# Reading a minibinder interface on a salmon louse fatty acid-binding protein

An arginine projects from a strand of the target, the fatty acid-binding protein of Lepeophtheirus salmonis, in a site that also includes a largely hydrophobic helix and a glycine-rich turn.

The target sequence is: MVSIEGIYKRTKSDNYDAFLAKIGLNFLIRKAACLASATLTISKTSEGKWHFKTETTMRTTEIEFNVGEDWVETMSGGYKVDCSATLEDNTLTIIQKPQDAEGKMITLVRKFSEEGIDVTMTIEEVVCKQFYTRQ

The starting 90-residue minibinder is: SMERLIIQLREFIEAVMAFAKRLRRKQDAANPLSKQSLADLKKYEKQIREFKAAYEAATTNKQYLDLRKKAQKLNAKLDKLIRRNDSTLN

Modelled complex:
């Protein structure tokens, strides 16, 4: 099993603007997000929960979770989503189900390796792929 | 909802400030801003500061709805300026 904890920087991104547009973000916010640096720090809390800290040029967000326990996140644009996680081998899958009826479900798949994280984000027919390089 | 609008306006401010800062950095790069783009940037930076102050002072739904209209106008101006000067977009 590859170590999941670590510091990772986003070094590749494909179709992220289309993904953000599908979420409903305006052009300026989408472009700021696409141009921003992104650093993901993954650690464990003292209570053994996963801690994911994402630092971008625009803002810092943090989540703490256990696999098998739901949590709520506020996404860009103010959308609240109910989140759940599964972890199988080196693949962490997070499902984000919108609380609003007009919202769209997001599937976030992170496949960990010694080189980093292959990220696939899906919303309806739109697929965004990113790579975070292990630091 | 008003909660969502308030968050979206804050995110707009963060984005426009980041782009203004990015465009300022291009002034020191190999492809600096044209005289017209720099003049526009200075004008829009003032408008961004005024917008941010109005956002921070806002407490009523009407104020936030008025800010949304102002954000749409400022967004259109900044969108044109950014597209002209961001090689990664062109």
């Amino acid at each position: 099993m590859v170590s999941i904890e670590g510091i990772y920087k986003r070094t590749k991104s494909d179709n992220y603007d289309a993904f953000l547009a599908k979420i409903g973000l305006n052009f300026l916010i989408r472009k700021a997000a696409c141009l921003a640096s992104a650093t993901l720090t993954i650690s464990k809390t003292s209570e053994g929960k996963w801690h994911f800290k994402t630092e971008t040029t625009m803002r810092t967000t943090e989540i703490e979770f256990n696999v098998g326990e739901d949590w709520v996140e506020t996404m860009s644009g103010g959308y609240k989503v109910d989140c759940s996680a599964t972890l199988e081998d080196n693949t962490l899958t997070i499902i984000q189900k919108p609380q609003d009826a007009e919202g769209k479900m997001i599937t976030l798949v992170r496949k960990f390796s010694e080189e980093g994280i292959d990220v696939t984000m899906t919303i309806e027919e739109v697929v965004c792929k990113q790579f975070y390089t292990r630091q | 909802s008003m909660e969502r609008l308030i968050i979206q306006l804050r995110e707009f401010i963060e984005a426009v400030m980041a782009f203004a800062k990015r465009l300022r950095r291009k002034q020191d790069a190999a492809n600096p801003l044209s005289k017209q783009s720099l003049a526009d940037l200075k004008k829009y930076e003032k408008q961004i500061r005024e917008f941010k102050a109005a956002y921070e002072a806002a407490t009523t739904n009407k104020q936030y709805l008025d800010l949304r209209k102002k954000a749409q106008k400022l967004n259109a101006k900044l969108d044109k300026l950014i597209r002209r000067n961001d090689s990664t977009l062109n």

Binder helix 1 runs past that arginine, target Arg59, while binder helix 3 meets target Phe27 and Leu28. Every substitution is made in the binder's parent sequence, meaning the best design so far. All structures and outcomes here are computed predictions, with no experiment to confirm them.

## 1. Arg4→Tyr/Ile7→Arg

How would Arg4→Tyr/Ile7→Arg change engagement with the target? Predicted engagement weakens sharply. In the parent, both binder residues rest against target Gly78, and Arg4 also meets target Tyr79 and forms a salt bridge with target Asp100. The variant cannot be placed reliably, so its contacts are unknown.

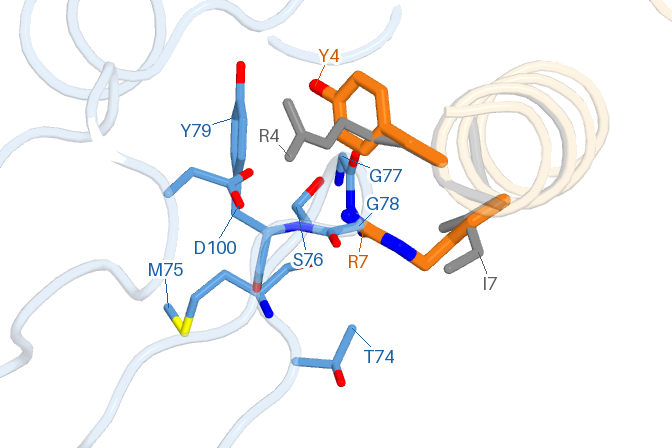
Arg4→Tyr/Ile7→Arg is laid onto the parent's pose near target Gly78, Tyr79 and Asp100, with old side chains gray, new ones orange and target residues blue. Dashes in these pictures mark polar contacts in a single prediction; some don't hold up in repeat predictions, and the text doesn't count them.

## 2. Ile7→Asn/Thr88→Val

Does Ile7→Asn/Thr88→Val weaken the interaction? Yes, the modelled interaction is far weaker, with no dependable pose. Binder Ile7 lies against target Gly78, whereas binder Thr88 has no steady partner. Losing hydrophobic contact may matter, but neither substitution is tested alone.

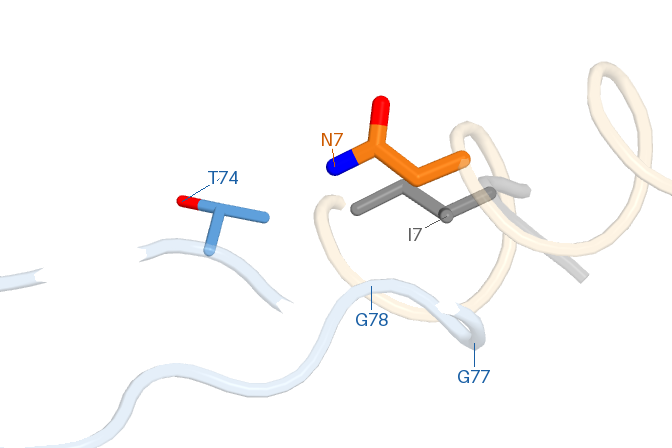
Ile7→Asn appears beside target Thr74, Gly77 and Gly78.

## 3. Glu11→Ala

Could Glu11→Ala give a tighter hold? No, the predicted hold is much looser, and the binder's placement becomes uncertain. The glutamate pairs with target Arg59 and hydrogen-bonds to target Ser76 and the Gly77 backbone. A methyl group can do neither, which probably explains the loss.

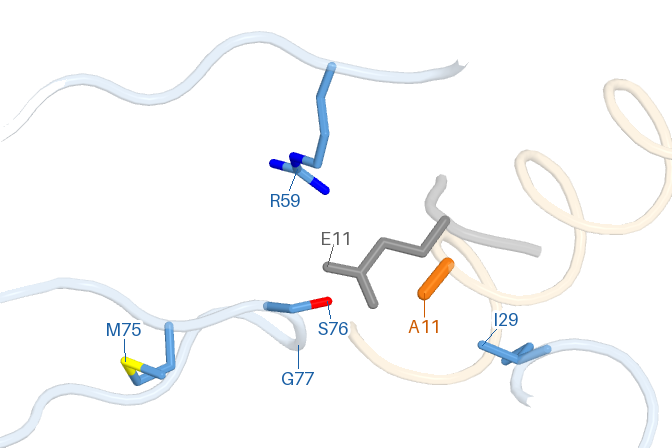
Glu11→Ala is shown with target Arg59, Ser76 and Gly77.

## 4. Arg4→Met/Ala15→Leu

Is Arg4→Met/Ala15→Leu a gain or a loss for binding? Seemingly a large predicted loss, leaving no trustworthy pose. Methionine cannot keep the salt bridge to target Asp100, and leucine may crowd the spot where binder Ala15 meets target Ile29. Their effects cannot be separated here.

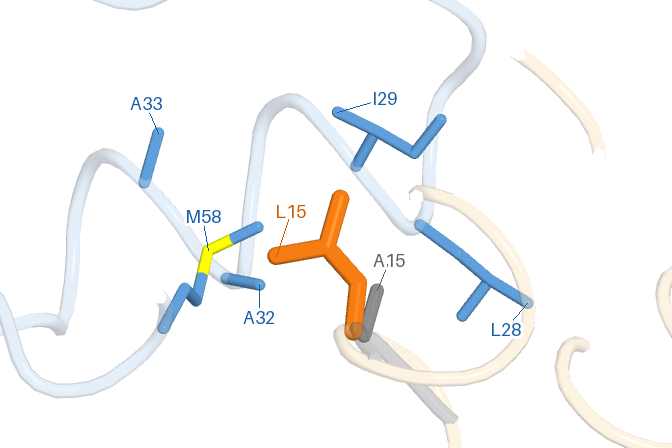
Ala15→Leu is overlaid on the parent's pose near target Leu28, Ile29 and Ala32.

## 5. Arg10→Trp

What does Arg10→Trp do to engagement? It greatly weakens computed engagement. Binder Arg10 sits near target Arg59, so removing a like charge might seem helpful. Yet the variant finds no reliable pose, and the contacts do not explain why.

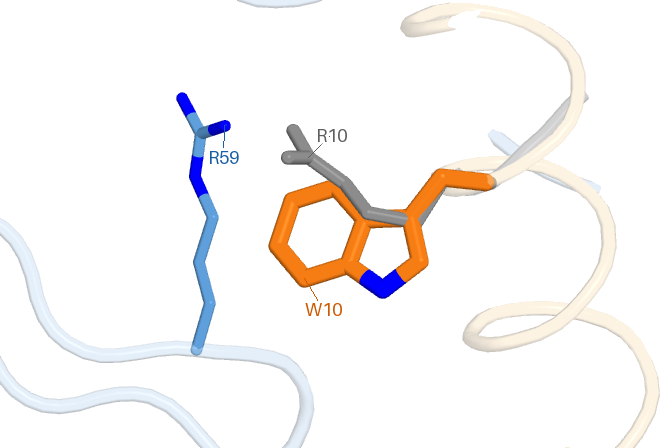
Arg10→Trp is laid onto the parent's pose beside target Arg59.

## 6. Leu78→Val

Does Leu78→Val weaken the interaction? No, the predicted interaction tightens greatly, and this variant becomes the parent sequence. Both side chains, on helix 3, only graze target Leu28.

Elsewhere, binder Phe12 and Ala15 gain contact with target Leu28, and binder Ile82 with target Phe27, while binder Ala15 leaves target Ile29 and binder Leu89 leaves target Lys31. The smaller side chain may act indirectly, letting the helices settle differently.

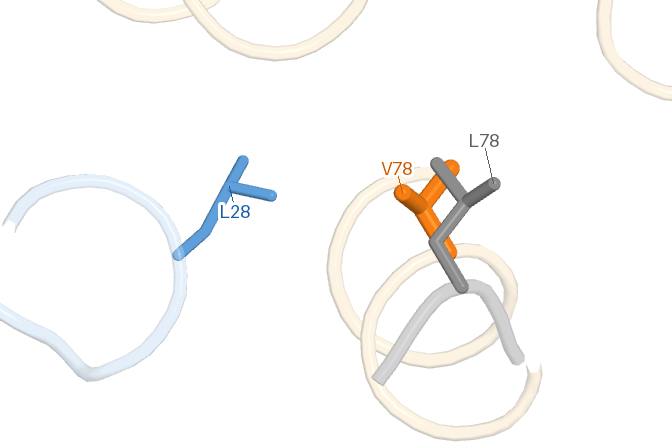
Leu78→Val appears next to target Leu28.

## 7. Ala18→Phe/Ala20→Leu

Could Ala18→Phe/Ala20→Leu tighten the hold? Yes, the modelled hold is tighter, and both substitutions join the parent sequence. On helix 1, Ala18 only brushes target Met58, whereas phenylalanine spreads across target Ala32, Leu35, Ala36, Thr57 and Met58. A broad ring plausibly suits this mostly nonpolar patch. Binder position 20 has no steady contact either way, though it could contribute indirectly.

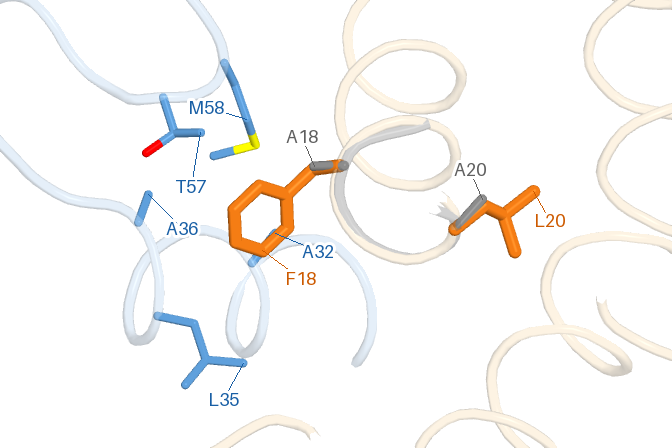
Ala18→Phe/Ala20→Leu is shown with target Ala32, Leu35, Ala36, Thr57 and Met58.

## 8. Ile7→Asn/Glu11→Leu

Would you call Ile7→Asn/Glu11→Leu a gain or a loss? The prediction is a wash, so the parent stays. The pose shifts: binder Asn7 trades target Gly78 for Tyr79 and Ser76, hydrogen-bonding to the serine's backbone. Binder Leu11 gives up glutamate's hydrogen bonds but lies against target Ile29 and Arg59. The new contacts may offset those lost.

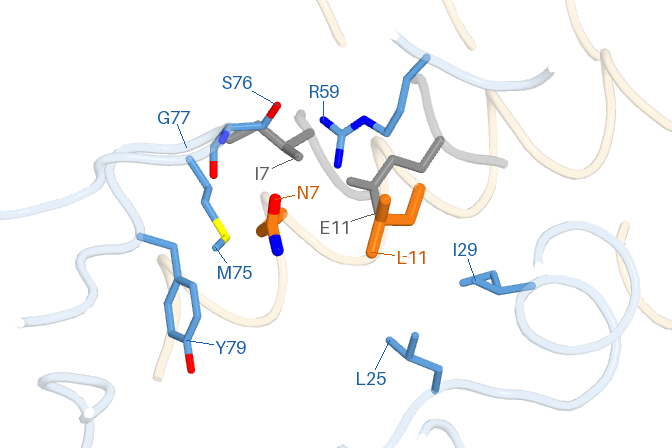
Ile7→Asn/Glu11→Leu appears among target Ile29, Arg59, Ser76 and Tyr79.

## 9. Glu14→Tyr/Ile82→Trp

How would Glu14→Tyr/Ile82→Trp alter engagement? Predicted engagement falls steeply. Tyrosine touches target Met58 but forfeits glutamate's salt bridge to target Arg59. On helix 3, tryptophan meets target Leu35 in place of Phe27. The lost charge, the added bulk or both could be responsible.

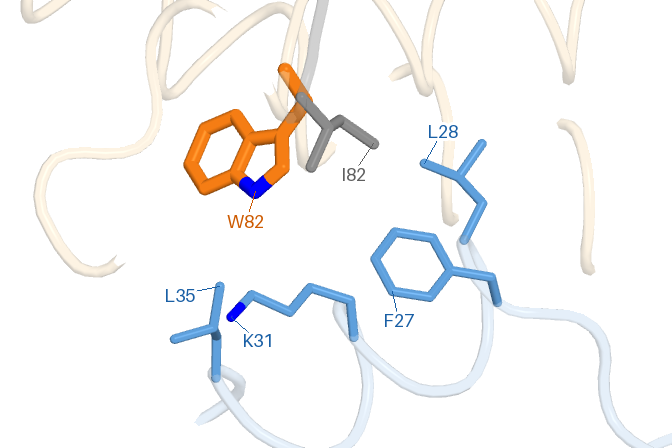
Ile82→Trp is shown with target Phe27, Leu28, Lys31 and Leu35.

## 10. Arg4→Leu/Arg83→His

Does Arg4→Leu/Arg83→His weaken the interaction? No, the computed interaction is essentially unaffected, and neither substitution is kept. Leucine loses the salt bridge to target Asp100 but still covers target Gly78 and Tyr79, while histidine retains contact with target Phe27. Packing seems to matter more than charge here.

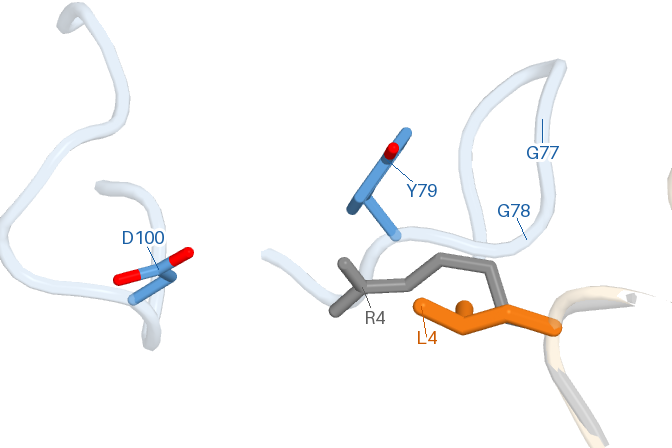
Arg4→Leu appears beside target Gly78, Tyr79 and Asp100.

## 11. Phe18→Ile

Could Phe18→Ile give a firmer hold? No, a looser hold is predicted. Isoleucine keeps target Thr57 and Met58 but misses target Ala32, Leu35 and Ala36, and binder Glu14 loses its bridge to target Arg59. This single substitution suggests that the ring's reach matters beyond hydrophobicity alone.

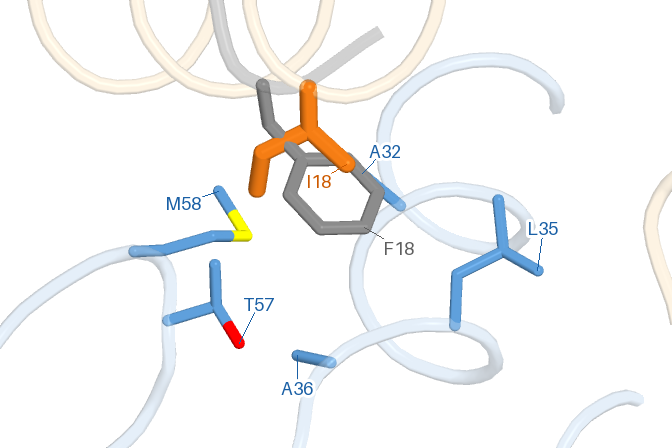
Phe18→Ile is shown with target Ala32, Leu35, Ala36, Thr57 and Met58.

## 12. Asn75→Ile

Is Asn75→Ile a gain or a loss? Seemingly a loss in modelled binding. The helix 3 asparagine hydrogen-bonds to target Asn26 and rests against target Leu28. Isoleucine merely skims target Asn26, so the cost probably reflects giving up both contacts.

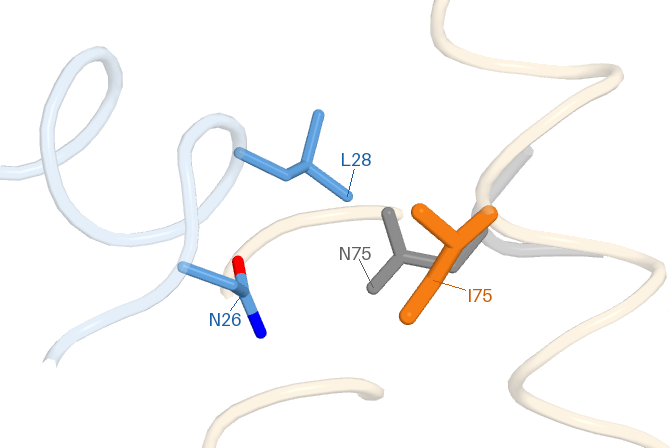
Asn75→Ile appears near target Asn26 and Leu28.

## 13. Arg83→Ile/Asn90→Leu

How would Arg83→Ile/Asn90→Leu affect engagement? Predicted engagement is about unchanged, and the parent stays. Isoleucine preserves contact with target Phe27. Target Lys31 loses its hydrogen bond to the binder's terminal Asn90 and its salt bridge to binder Asp86, suggesting that these links contribute little.

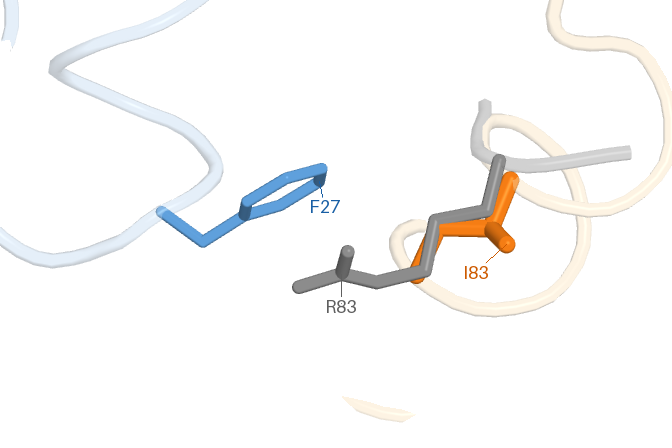
Arg83→Ile is shown beside target Phe27.

## 14. Glu14→Arg/Ile82→Leu

Does Glu14→Arg/Ile82→Leu weaken the interaction? Yes, it is predicted to weaken severely. Leucine still meets target Phe27, but the new arginine touches target Met58 and cannot pair with target Arg59. Binder Asn75 also loses its bond to target Asn26. Charge reversal is a plausible cause, though it is not isolated.

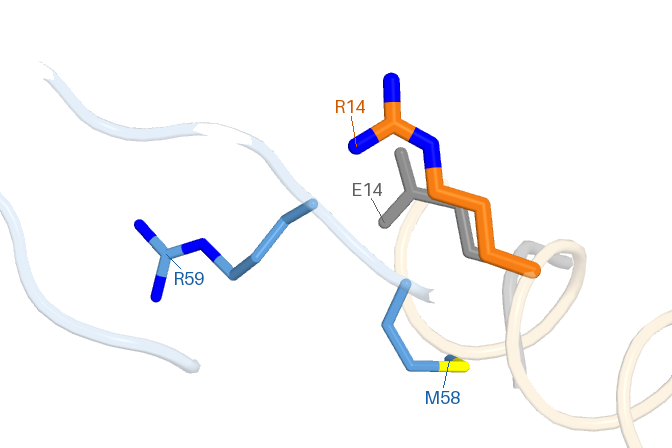
Glu14→Arg appears with target Met58 and Arg59.

## 15. Val78→Ile

Could Val78→Ile tighten the hold? No, the computed hold stays similar, and valine remains. Both side chains make only glancing contact with target Leu28, so the extra carbon seems to add little.

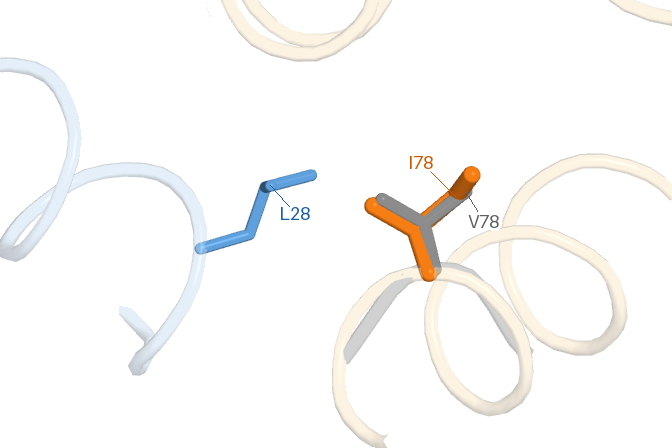
Val78→Ile is shown near target Leu28.

## 16. Glu11→Ser/Asp79→Met

Would you judge Glu11→Ser/Asp79→Met a gain or a loss? Seemingly a heavy loss in predicted binding. Serine touches target Ile29 and hydrogen-bonds to target Arg59, but lacks glutamate's bonds to target Ser76 and Gly77. Methionine keeps target Phe27 and adds Leu28, while binder Asn75 loses target Asn26 and Leu28. Disruption on either helix could be responsible.

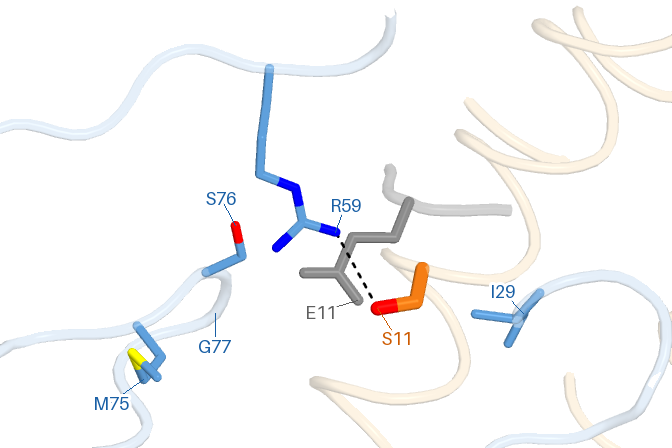
Glu11→Ser appears among target Ile29, Arg59, Ser76 and Gly77.

## 17. Phe19→Leu/Asp79→Glu

How would Phe19→Leu/Asp79→Glu change engagement? It strengthens modelled engagement, and both substitutions enter the parent sequence. Leucine keeps target Leu28, Lys31 and Ala32 while releasing Leu35. Glutamate, longer than aspartate, reaches target Leu28 as well as Phe27.

Binder Glu11 regains its salt bridge to target Arg59, and binder Ala15 and Val78 settle against target Ile29 and Leu28, respectively. This repacking may outweigh the losses, which include binder Asn75's hydrogen bond, but neither substitution can take sole credit.

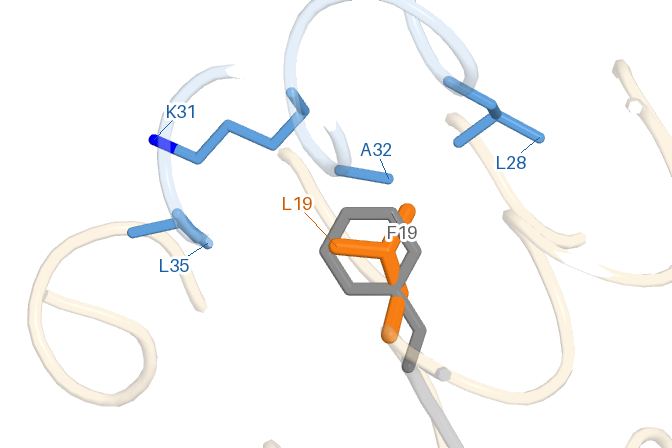
Phe19→Leu is shown with target Leu28, Lys31, Ala32 and Leu35.

## 18. Arg49→Lys/Val78→Ile

Does Arg49→Lys/Val78→Ile weaken the interaction? No, the predicted interaction is much the same, and the parent stays. Binder position 49, on helix 2, has no steady target contact with either side chain. Isoleucine meets target Leu28 as valine does, although binder Glu79 loses that contact.

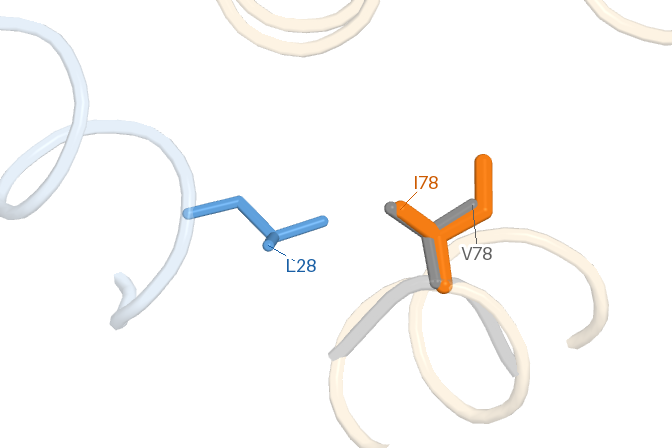
Val78→Ile appears beside target Leu28.

## 19. Arg4→Leu

Could Arg4→Leu alone give a tighter hold? No, the expected hold stays similar, and arginine remains. Leucine preserves packing against target Gly78 and Tyr79. The bridge to target Asp100 disappears, as do those from binder Glu3 to target Lys80 and binder Glu11 to target Arg59, so these charge pairs seem dispensable in this setting.

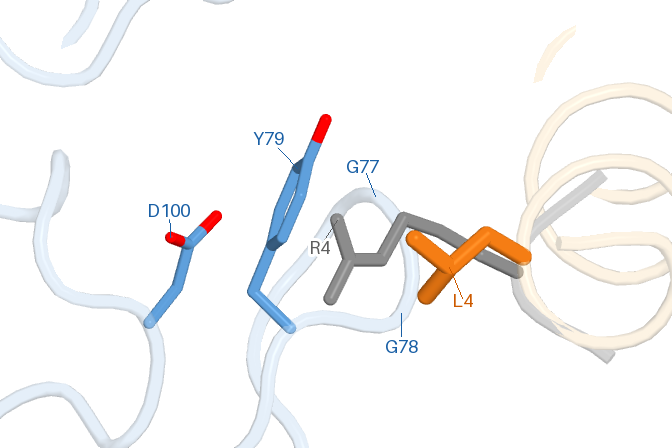
Arg4→Leu is shown with target Gly78, Tyr79 and Asp100.

## What this target wants

The best design carries Ala18→Phe/Phe19→Leu/Ala20→Leu/Leu78→Val/Asp79→Glu. It has a confidently modelled interface and is predicted to bind far better than the start.

Its sequence is: SMERLIIQLREFIEAVMFLLKRLRRKQDAANPLSKQSLADLKKYEKQIREFKAAYEAATTNKQYLDLRKKAQKLNAKVEKLIRRNDSTLN

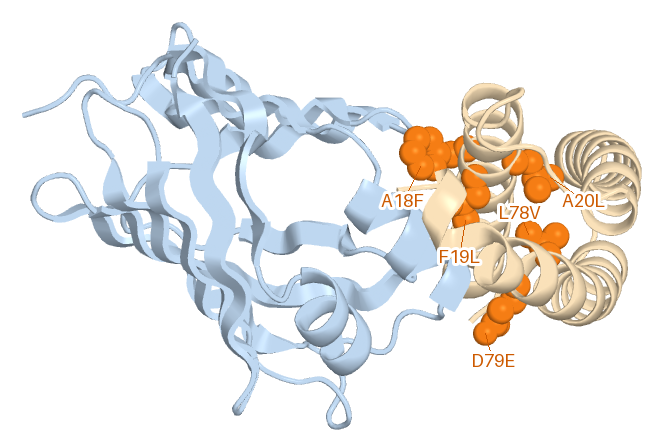
The whole final complex shows the target in pale blue and the binder in pale orange, with side chains that differ from the start as orange spheres.

On binder helix 1, the predictions favor phenylalanine at 18, spanning target Ala32, Leu35 and Met58, and glutamates at 11 and 14 near target Arg59. Leucine at 11 is tolerated alongside binder Asn7 in a shifted pose. Binder position 4 accepts arginine or leucine against target Gly78 and Tyr79.

Around target Phe27 and Leu28, they favor a binder with asparagine at 75, valine or isoleucine at 78, and leucine at 19 together with glutamate at 79. Binder position 83 is more permissive.

They disfavor alanine at binder position 11, isoleucine at 18 or 75 and, in the starting design, tryptophan at 10. Both variants that replace binder Glu14 and Ile82 together fare far worse, so the predictions favor keeping that acid beside target Arg59 and that isoleucine against target Phe27.